# Designing an antibody Fv against a MarR family regulator

The target, a bacterial MarR family transcriptional regulator: MIDPVIQRLLEKAIDTPVKLHLLLMFHENARMDGTAHEIANRVCRDIWSVAQALDELVEDGVMGRSVSSKGDLRYRYAPQPENHEPIKRLIAGYDDPIERDLLQRLIRDLSTYAAYRRSSAWEYQIA

The starting antibody Fv: VH: EVQLVESGGGLVQPGGSLRLSCAASGFTLSDYFMNWVRQAPGKGLEWVGEIVPDILNGTTHYAESVKGRFTISRDDSKNSLYLQMNSLKTEDTAVYYCAREGYNVASSGNFEDAEAPWGQGTTVTVSS VL: DIVMTQTPLSLSVTPGQPASISCKSSQSLLESNSTNRLNWVLQKPGQSPQRLIYEASDRDSGVPDRFSGSGSGTDFTLKISRVEAEDVGVYYCMQDLTVLTFGQGTKLEIK

A model of the two together, with the target as the first chain:
């Protein structure tokens, strides 16, 4: 049974395998930043899905975004305080093979409906 | 404005203990990588240790030369960083700085803070 | 442990002339083909250190454009196109890929 705090984080923010991969990488390498292209190369995934995932993670308070002095759009690990405890629990749970398998299955189920869920949330999201 | 102010330096005998403080203002200390860096008289800068942001459970790391003798901690209610120094040696004589790395956890999801401030330093002298 | 090696350790420059400081790291500072984790720090006489350059080439706010950083991987350079009297001090390269480590410092003097 997945911890309800973790489940809410997955439903809110970490709702695709790409986003889980990005979270794990940035949590382990919290000083890292880069453009969407550079990050896509590091995770060995297409730039389109990575760029979309990064922007959604920014909206959901897991990542940060800035414009460098050279004008490049760069991303960094910047979890907002309300996400600190959920993220800590997710990371700790991911170390256990049984919980990891459950998390991965739940995320795959969520990713089936991710575009619909985000479209509805975007329409009601307050800027 | 972002500021760091160290205090607690002084004269201490070898084998003694001393606690340094670094008071932070203008930012939430637990959102940043915080470092202690020292400079012996007439020498270069030497990293002493770090404490990572709270999201990373406030893990600490130390230079080999101080590991086991120095402890970094922070008190979020006072927005302050500490360096507890035990079993002091004459080679620990230095000006001690606290320094913030330039990255922050932004509430809006955008990071605009490129500052990497240093404090003014506090002097520790370990001498018989 | 990442070792940072600076050359030269001392530099005496006529005002208005260029200066160049080299920094080598024992390991690549290029984070996954992304960002070079190399900084330049200046300590003016009697003052605390202050960062000038981050990510190998980005100037901090308020740093004059006569300062430029370049390089990638293990080899980095700080250049001052026209040295001024206010530029005296000790320049350190510093990596922040894993914890922080500093070069030995380069003392810049005016002659």
């Amino acid at each position: 049974m997945i911890d309800p705090v973790i489940q809410r984080l997955l439903e809110k923010a970490i709702d695709t395998p790409v986003k889980l991969h990005l979270l794990l990488m940035f949590h382990e390498n919290a000083r890292m930043d880069g453009t969407a292209h550079e990050i896509a190369n590091r995770v060995c995934r297409d730039i389109w899905s990575v760029a979309q995932a990064l922007d959604e993670l920014v909206e959901d308070g897991v990542m940060g975004r800035s414009v460098s002095s050279k004008g490049d759009l760069r991303y960094r690990y910047a979890p907002q305080p309300e996400n600190h405890e959920p993220i800590k629990r997710l990371i700790a749970g991911y170390d256990d093979p049984i919980e990891r398998d459950l998390l991965q299955r739940l995320i795959r189920d969520l990713s089936t409906y991710a575009a619909y869920r985000r479209s509805s949330a975007w329409e009601y999201q307050i800027a | 404005e972002v500021q760091l102010v160290e205090s607690g330096g002084g004269l201490v005998q070898p084998g003694g203990s001393l606690r340094l403080s670094c008071a932070a203002s203008g930012f939430t200390l637990s959102d940043y990588f915080m470092n202690w860096v020292r400079q012996a008289p007439g020498k270069g800068l030497e990293w002493v240790g770090e404490i990572v942001p709270d999201i990373l459970n406030g893990t600490t790391h130390y230079a080999e030369s101080v590991k086991g003798r120095f402890t970094i901690s922070r008190d979020d209610s006072k927005n302050s960083l500490y360096l507890q120094m035990n079993s002091l040696k004459t080679e620990d004589t230095a000006v001690y700085y606290c320094a913030r790395e330039g990255y922050n956890v932004a509430s809006s999801g955008n990071f605009e803070d490129a500052e990497a401030p240093w404090g003014q330093g506090t002097t520790v002298t370990v001498s018989s | 442990d990442i070792v940072m090696t600076q050359t030269p350790l001392s530099l005496s420059v006529t005002p208005g002339q260029p200066a160049s400081i080299s920094c080598k790291s024992s390991q690549s500072l290029l984070e996954s083909n992304s960002t070079n984790r190399l900084n330049w720090v200046l300590q003016k006489p009697g003052q605390s250190p202050q960062r000038l350059i981050y990510e190998a080439s980005d100037r901090d706010s308020g740093v004059p454009d006569r300062f430029s950083g370049s390089g990638s991987g293990t080899d980095f350079t700080l250049k001052i196109s026209r040295v001024e009297a206010e530029d005296v001090g000790v320049y350190y390269c510093m990596q922040d890929l894993t914890v922080l480590t500093f070069g030995q410092g380069t003392k810049l003097e005016i002659k």

The site centres on two target stretches, Ala30 to Asp33 and Arg76 to Gln80, with a neighbouring strand and helices completing it. Heavy-chain Glu50 and Glu101 both form salt bridges with target Arg31, while the light chain contributes mostly hydrogen bonds. Residues are numbered sequentially along each chain.

All structures and effects on binding here come from a computer model, and none is measured. Each trial alters the best design so far, called the parent sequence.

## CDR-H3 and CDR-L1

Trial 1. Heavy-chain Asn110 only grazes target Arg65. How would binding shift if the binder took on N110D?

Prediction: It would likely weaken. The model cannot place the variant reliably, so contacts offer no explanation for why a negative charge near an arginine fails to help.

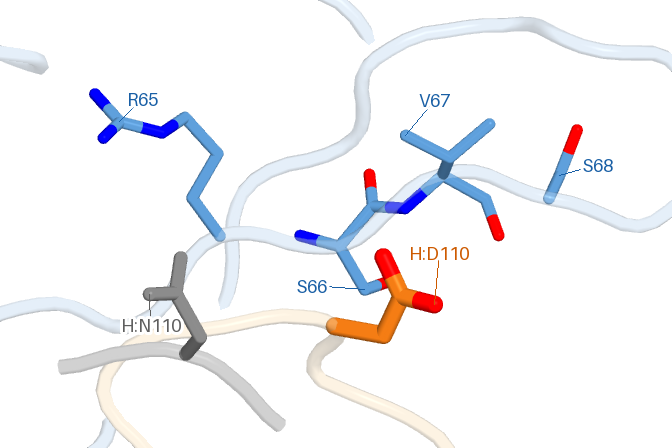
Heavy-chain N110D is overlaid on the parent's pose, with the old side chain gray, the new one orange and target Arg65 to Ser68 blue. Throughout, dashed lines are the polar contacts of just the one model drawn; the text follows the consensus of the predictions, so the two can differ.

Trial 2. Heavy-chain Tyr103 rests on target Arg76, Val105 rests on target Ala78, and Ser107 brushes target Gln80. How do Y103F, V105N and S107G together change affinity?

Prediction: They probably raise it greatly, and this variant becomes the parent sequence. Phe103 contacts target Ala30, Arg31, Asp33 and Arg76. Asn105 hydrogen-bonds to the target backbone at Ala30 and Tyr77, and the Gly107 backbone bonds to target Gln80. Bridging the two target stretches plausibly helps, though this trial cannot divide the credit.

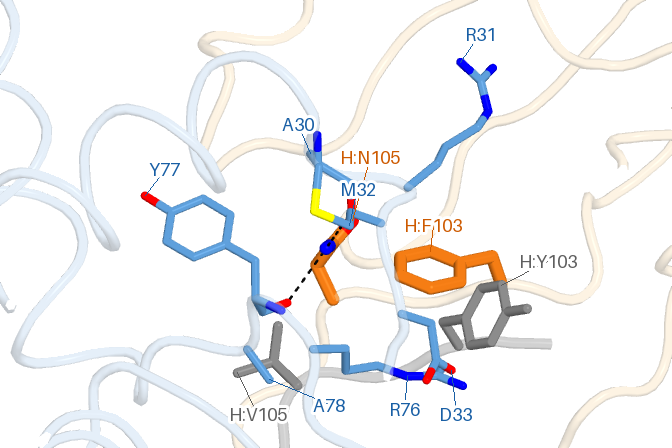
Heavy-chain Y103F and V105N appear with target Ala30 to Asp33 and Arg76 to Ala78.

Trial 3. Light-chain Leu30 makes no lasting contact with the target. Does L30K strengthen the binder's hold?

Prediction: No, modelled binding stays roughly where it was, and the change is not kept. Light-chain Ser32 and Ser34 gain contacts with target Glu38, but the lysine itself finds no partner, which may explain the neutral result.

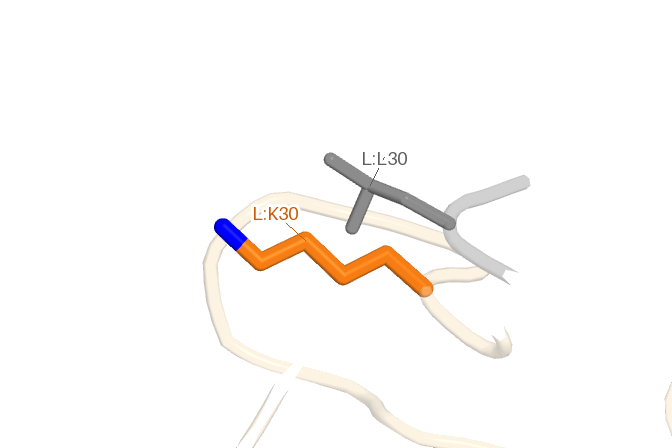
Light-chain L30K is shown with no target residue near enough to draw.

## The heavy-chain loops, from target Arg31 to Lys88

Trial 4. Heavy-chain Ile55 nestles among target Tyr77, Pro79, His84 and Ile87. Heavy-chain Glu101 pairs with target Arg31, and Phe111 covers target Gly64, Ser66, Arg76 and Ala78. Would I55V, E101Q and F111I be a gain or a loss for binding?

Prediction: A large loss is expected, and no dependable pose emerges. Removing a salt bridge while shrinking two nonpolar side chains could account for it.

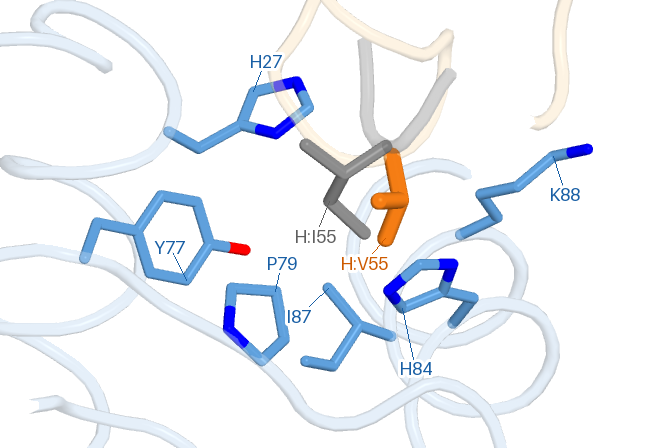
Heavy-chain I55V is shown among target Tyr77, Pro79, His84 and Ile87.

Trial 5. Heavy-chain Phe103 spans both target stretches, while the backbones of Asn104 and Gly107 bond to target Arg76 and Gln80, respectively. Is the variant with F103T, N104P and G107S an improvement?

Prediction: No, a regression in computed binding. Thr103 keeps only target Arg76, and Pro104 and Ser107 make glancing contacts. New contacts from heavy-chain Ser108 to target Gly61 and Ala78 apparently cannot make up for the lost ring and hydrogen bonds.

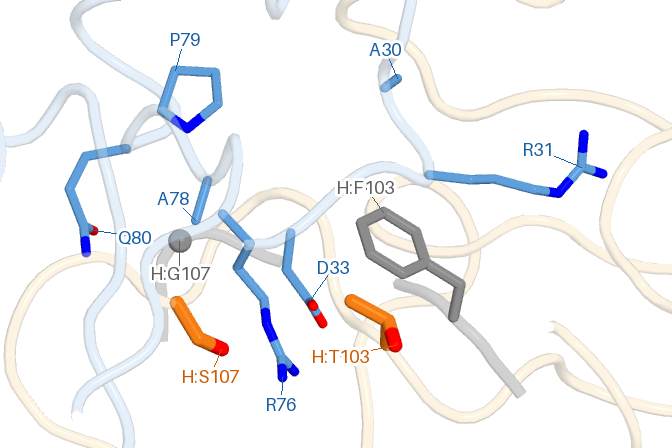
Heavy-chain F103T and G107S appear with target Arg31, Arg76, Ala78 and Gln80.

Trial 6. Heavy-chain Phe33 and Glu101 both engage target Arg31. Heavy-chain Asp54 hydrogen-bonds to target His84 and forms a salt bridge with target Lys88. At a best estimate, do F33Y, D54Y and E101M strengthen, weaken or preserve binding?

Prediction: They weaken it sharply, by this estimate, and leave the pose uncertain. Losing two carboxylates that face positive target residues is a likely cause, but no change is isolated.

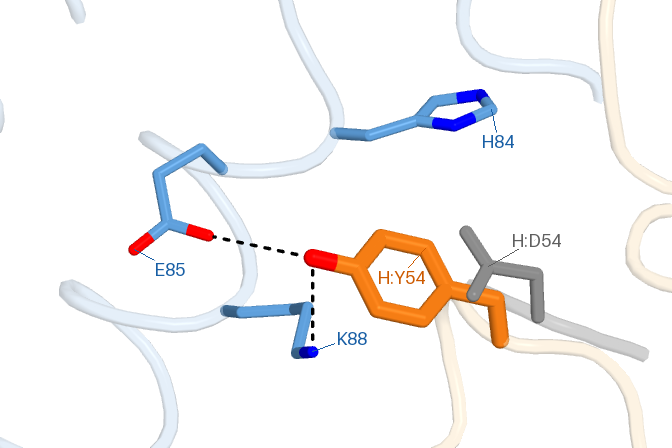
Heavy-chain D54Y is shown beside target His84, Glu85 and Lys88.

Trial 7. Heavy-chain Ile55 touches target Tyr77, Pro79, His84 and Ile87. How would binding shift with I55V alone?

Prediction: It would likely weaken. Valine, one carbon smaller, no longer reaches target Ile87, and heavy-chain Asp54 loses its hydrogen bonds to target His84 and Lys88. The pocket seems underfilled. The drop is smaller than in trial 4, suggesting that the other changes there add to the cost.

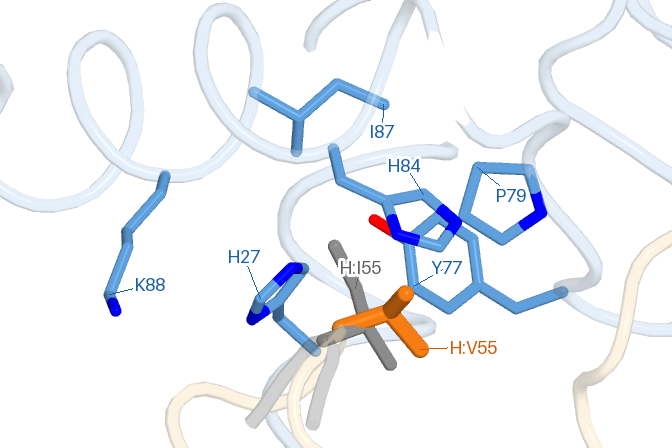
Heavy-chain I55V appears with target His27, Tyr77, Pro79, His84 and Ile87.

Trial 8. Heavy-chain Asn57 lies against target Lys88. How does N57F change affinity?

Prediction: It probably lowers it greatly. Phe57 still touches that lysine, but heavy-chain Asp54 loses the same hydrogen bonds, and heavy-chain Phe103 leaves target Ala30. The bulky ring may displace the polar contacts beside it.

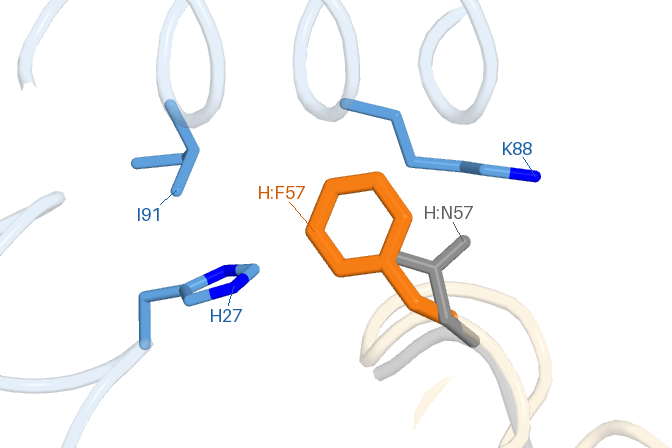
Heavy-chain N57F is shown with target His27, Lys88 and Ile91.

## Around target Ala30, Arg31 and Arg76

Trial 9. Heavy-chain Phe103 and Asn105 link the two target stretches, and Gly107 bonds to target Gln80. Do F103Y, N105L and G107S strengthen the binder's hold?

Prediction: No, modelled binding gets much weaker. Tyr103 gains a hydrogen bond to the backbone of target Arg31, but Ser107 only skims the target. Leu105 touches target Ala30 and Tyr77 without an amide to bond to them, which probably contributes to the loss.

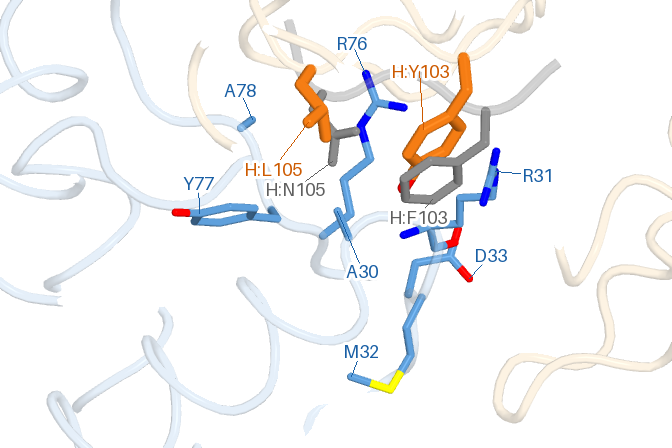
Heavy-chain F103Y and N105L appear with target Ala30, Arg31, Arg76 and Tyr77.

Trial 10. Light-chain Ser34 hydrogen-bonds to target Glu38, while heavy-chain Phe103 and Asn105 both contact target Ala30. Would heavy-chain F103Q and N105L with light-chain S34D be a gain or a loss?

Prediction: A large computed loss, with no trustworthy pose. The missing ring, the missing Asn105 bonds and repulsion between the new aspartate and target Glu38 are all possible causes.

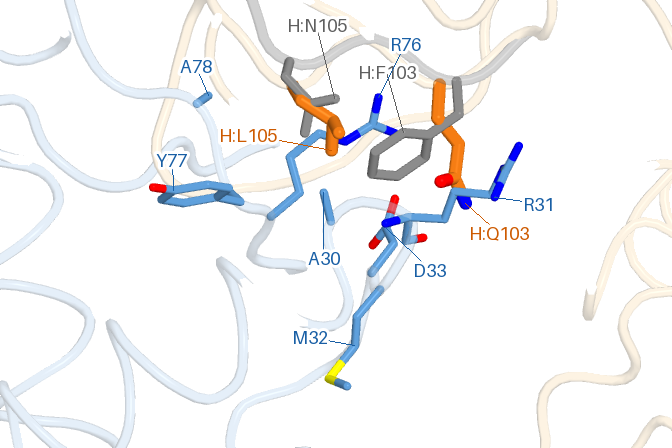
Heavy-chain F103Q and N105L are overlaid on the parent's pose near target Ala30, Arg31, Arg76 and Tyr77.

Trial 11. Heavy-chain Phe33 leans on target Arg31. Does F33G represent an improvement in binding?

Prediction: No, a severe regression is expected, and the model settles on no clear pose. The ring may hold the arginine in place for its salt bridges, support that glycine cannot give.

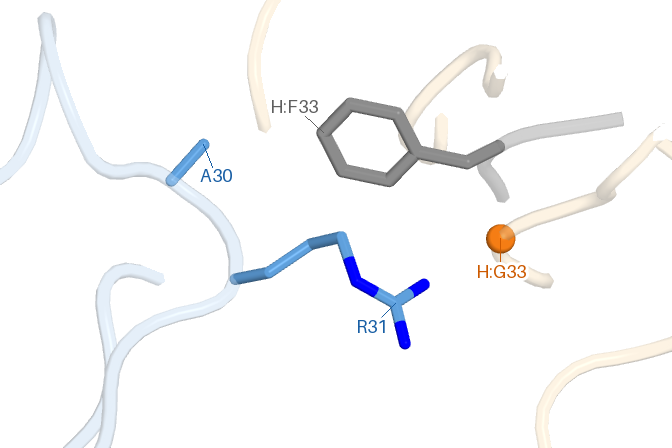
Heavy-chain F33G is shown beside target Ala30 and Arg31.

Trial 12. Heavy-chain Phe103 contacts both target stretches, Asn105 bonds to their backbones, and Gly107 bonds to target Gln80. Do F103T, N105L and G107S strengthen, weaken or preserve binding?

Prediction: They weaken it greatly, by this estimate. Thr103 and Ser107 scarcely reach the target, and Leu105 again offers only packing. Trial 5 shares F103T and G107S but keeps Asn105 and loses less. This hints that the amide matters, although N104P clouds the comparison.

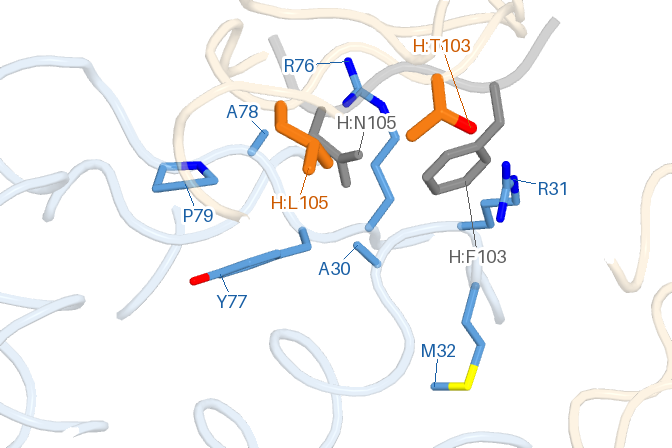
Heavy-chain N105L and F103T appear with target Ala30 to Met32 and Arg76 to Pro79.

Trial 13. Heavy-chain Phe103 sits against target Ala30, Arg31, Asp33 and Arg76. How would binding shift with F103Y alone?

Prediction: It would likely weaken. Tyr103 keeps only the two arginines, and heavy-chain Phe111 loses target Gly64 and Ala78. The added hydroxyl may alter how the ring seats. This reversal supports giving Phe103 part of the credit for trial 2.

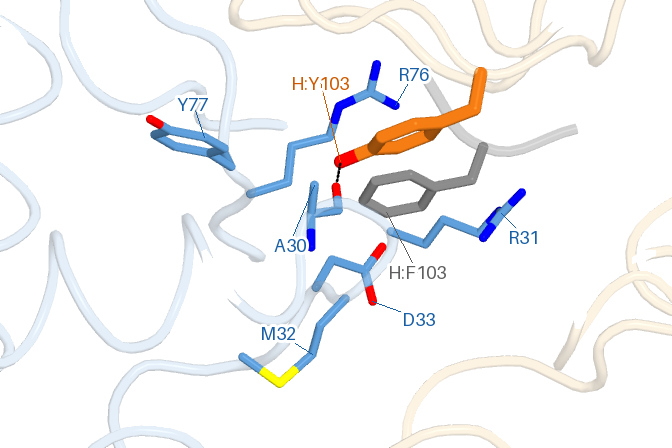
Heavy-chain F103Y is shown with target Ala30 to Asp33, Arg76 and Tyr77.

## CDR-H2 and the pocket beside target His84

Trial 14. Heavy-chain Val52 has no stable contact with the target. How does V52K change affinity?

Prediction: It probably raises it, and this variant becomes the parent sequence. Lys52 has no stable target contact either. Elsewhere, heavy-chain Gly107 gains a backbone bond with target Ala78 and light-chain Ser32 bonds to target Arg42, although light-chain Glu55 nears the like-charged target Asp33. The benefit seems indirect, and the contacts do not establish its cause.

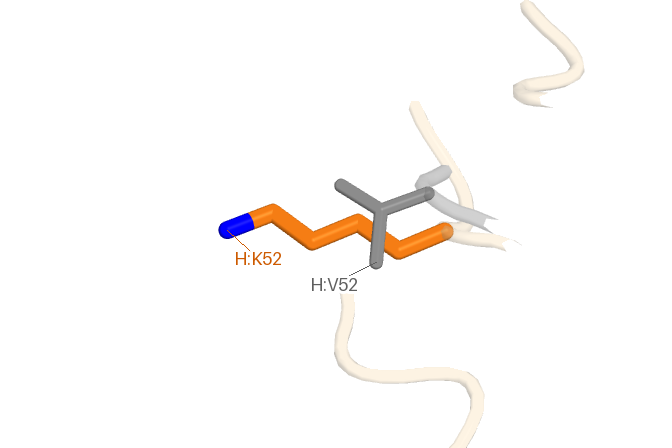
Heavy-chain V52K is shown with no target residue within drawing range.

Trial 15. Heavy-chain Ile55 fills its pocket, Leu56 touches target His27 and Ala30, and Phe103 now meets target Arg31, Met32, Asp33 and Arg76. Do I55W, L56N and F103Y strengthen the binder's hold?

Prediction: No, modelled binding gets much weaker. Trp55 reaches target Ala30 but loses Ile87, Asn56 bonds to the backbone of target His27, and Tyr103 retains only target Arg76. Heavy-chain Asp54 also loses hydrogen bonds. Tryptophan may be too large here, but the blame cannot be assigned to it alone.

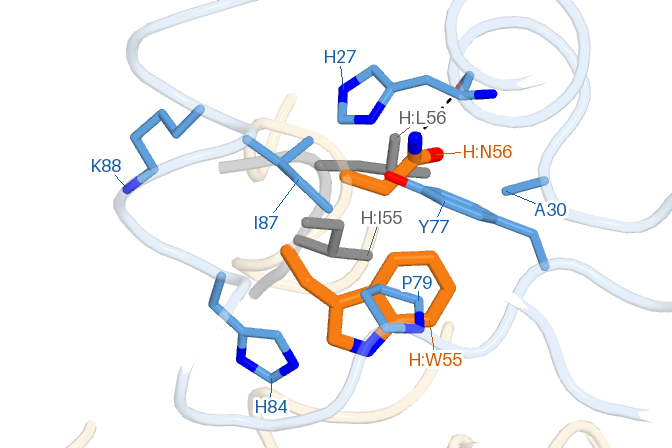
Heavy-chain I55W and L56N appear with target His27, Ala30, Tyr77, His84 and Ile87.

Trial 16. Heavy-chain Ile55 remains surrounded by target Tyr77, Pro79, His84 and Ile87. Would I55K be a gain or a loss for binding?

Prediction: A large loss is expected, with no reliable pose. A positive charge probably fits poorly in a mostly nonpolar pocket near target Lys88.

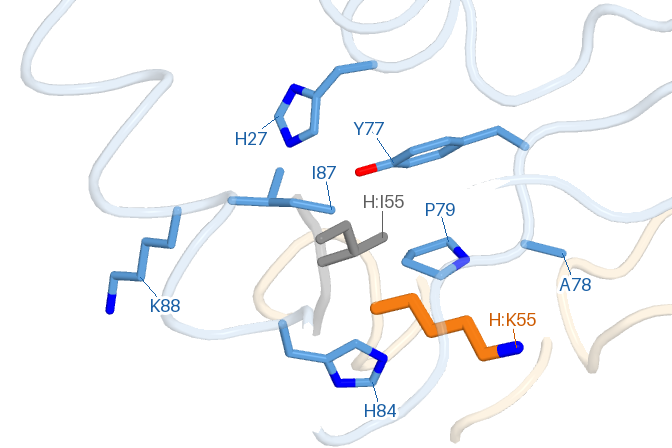
Heavy-chain I55K is shown among target Tyr77, Pro79, His84, Ile87 and Lys88.

## The whole interface

The best design carries heavy-chain V52K, Y103F, V105N and S107G. It has a confidently modelled interface and is predicted to bind far better than the starting Fv.

Its sequence: VH: EVQLVESGGGLVQPGGSLRLSCAASGFTLSDYFMNWVRQAPGKGLEWVGEIKPDILNGTTHYAESVKGRFTISRDDSKNSLYLQMNSLKTEDTAVYYCAREGFNNAGSGNFEDAEAPWGQGTTVTVSS VL: DIVMTQTPLSLSVTPGQPASISCKSSQSLLESNSTNRLNWVLQKPGQSPQRLIYEASDRDSGVPDRFSGSGSGTDFTLKISRVEAEDVGVYYCMQDLTVLTFGQGTKLEIK

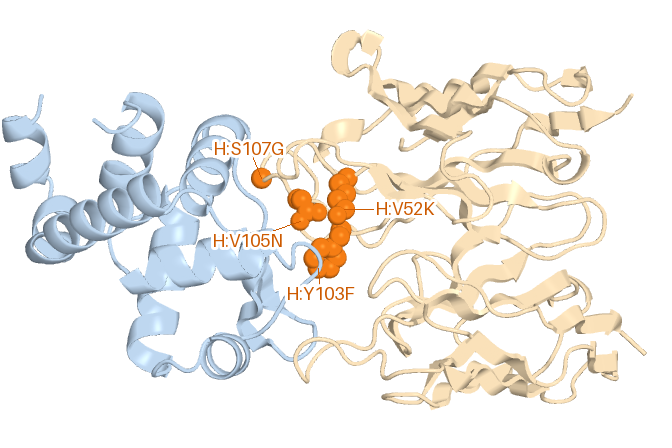
The final complex shows the target in pale blue, the binder in pale orange and the changed side chains as orange spheres.

Around target Arg31, the predictions favor an aromatic ring at heavy-chain position 33 and acidic side chains at 50 and 101, though neither acid is tested alone. Between the two target stretches, they favor heavy-chain Phe103 over tyrosine, together with a backbone-bonding asparagine at 105 and glycine at 107. Near target His84, they favor a pocket-filling isoleucine at heavy-chain position 55, flanked by acidic Asp54 and small, polar Asn57, with Lys52 apparently helping indirectly.

On the heavy chain, the predictions argue against shrinking position 55 or giving it a positive charge, placing a bulky ring at 57, or stripping the ring from 33. They also disfavor combinations that give up the salt bridges or trade the hydrogen bonds of Asn105 for nonpolar contact.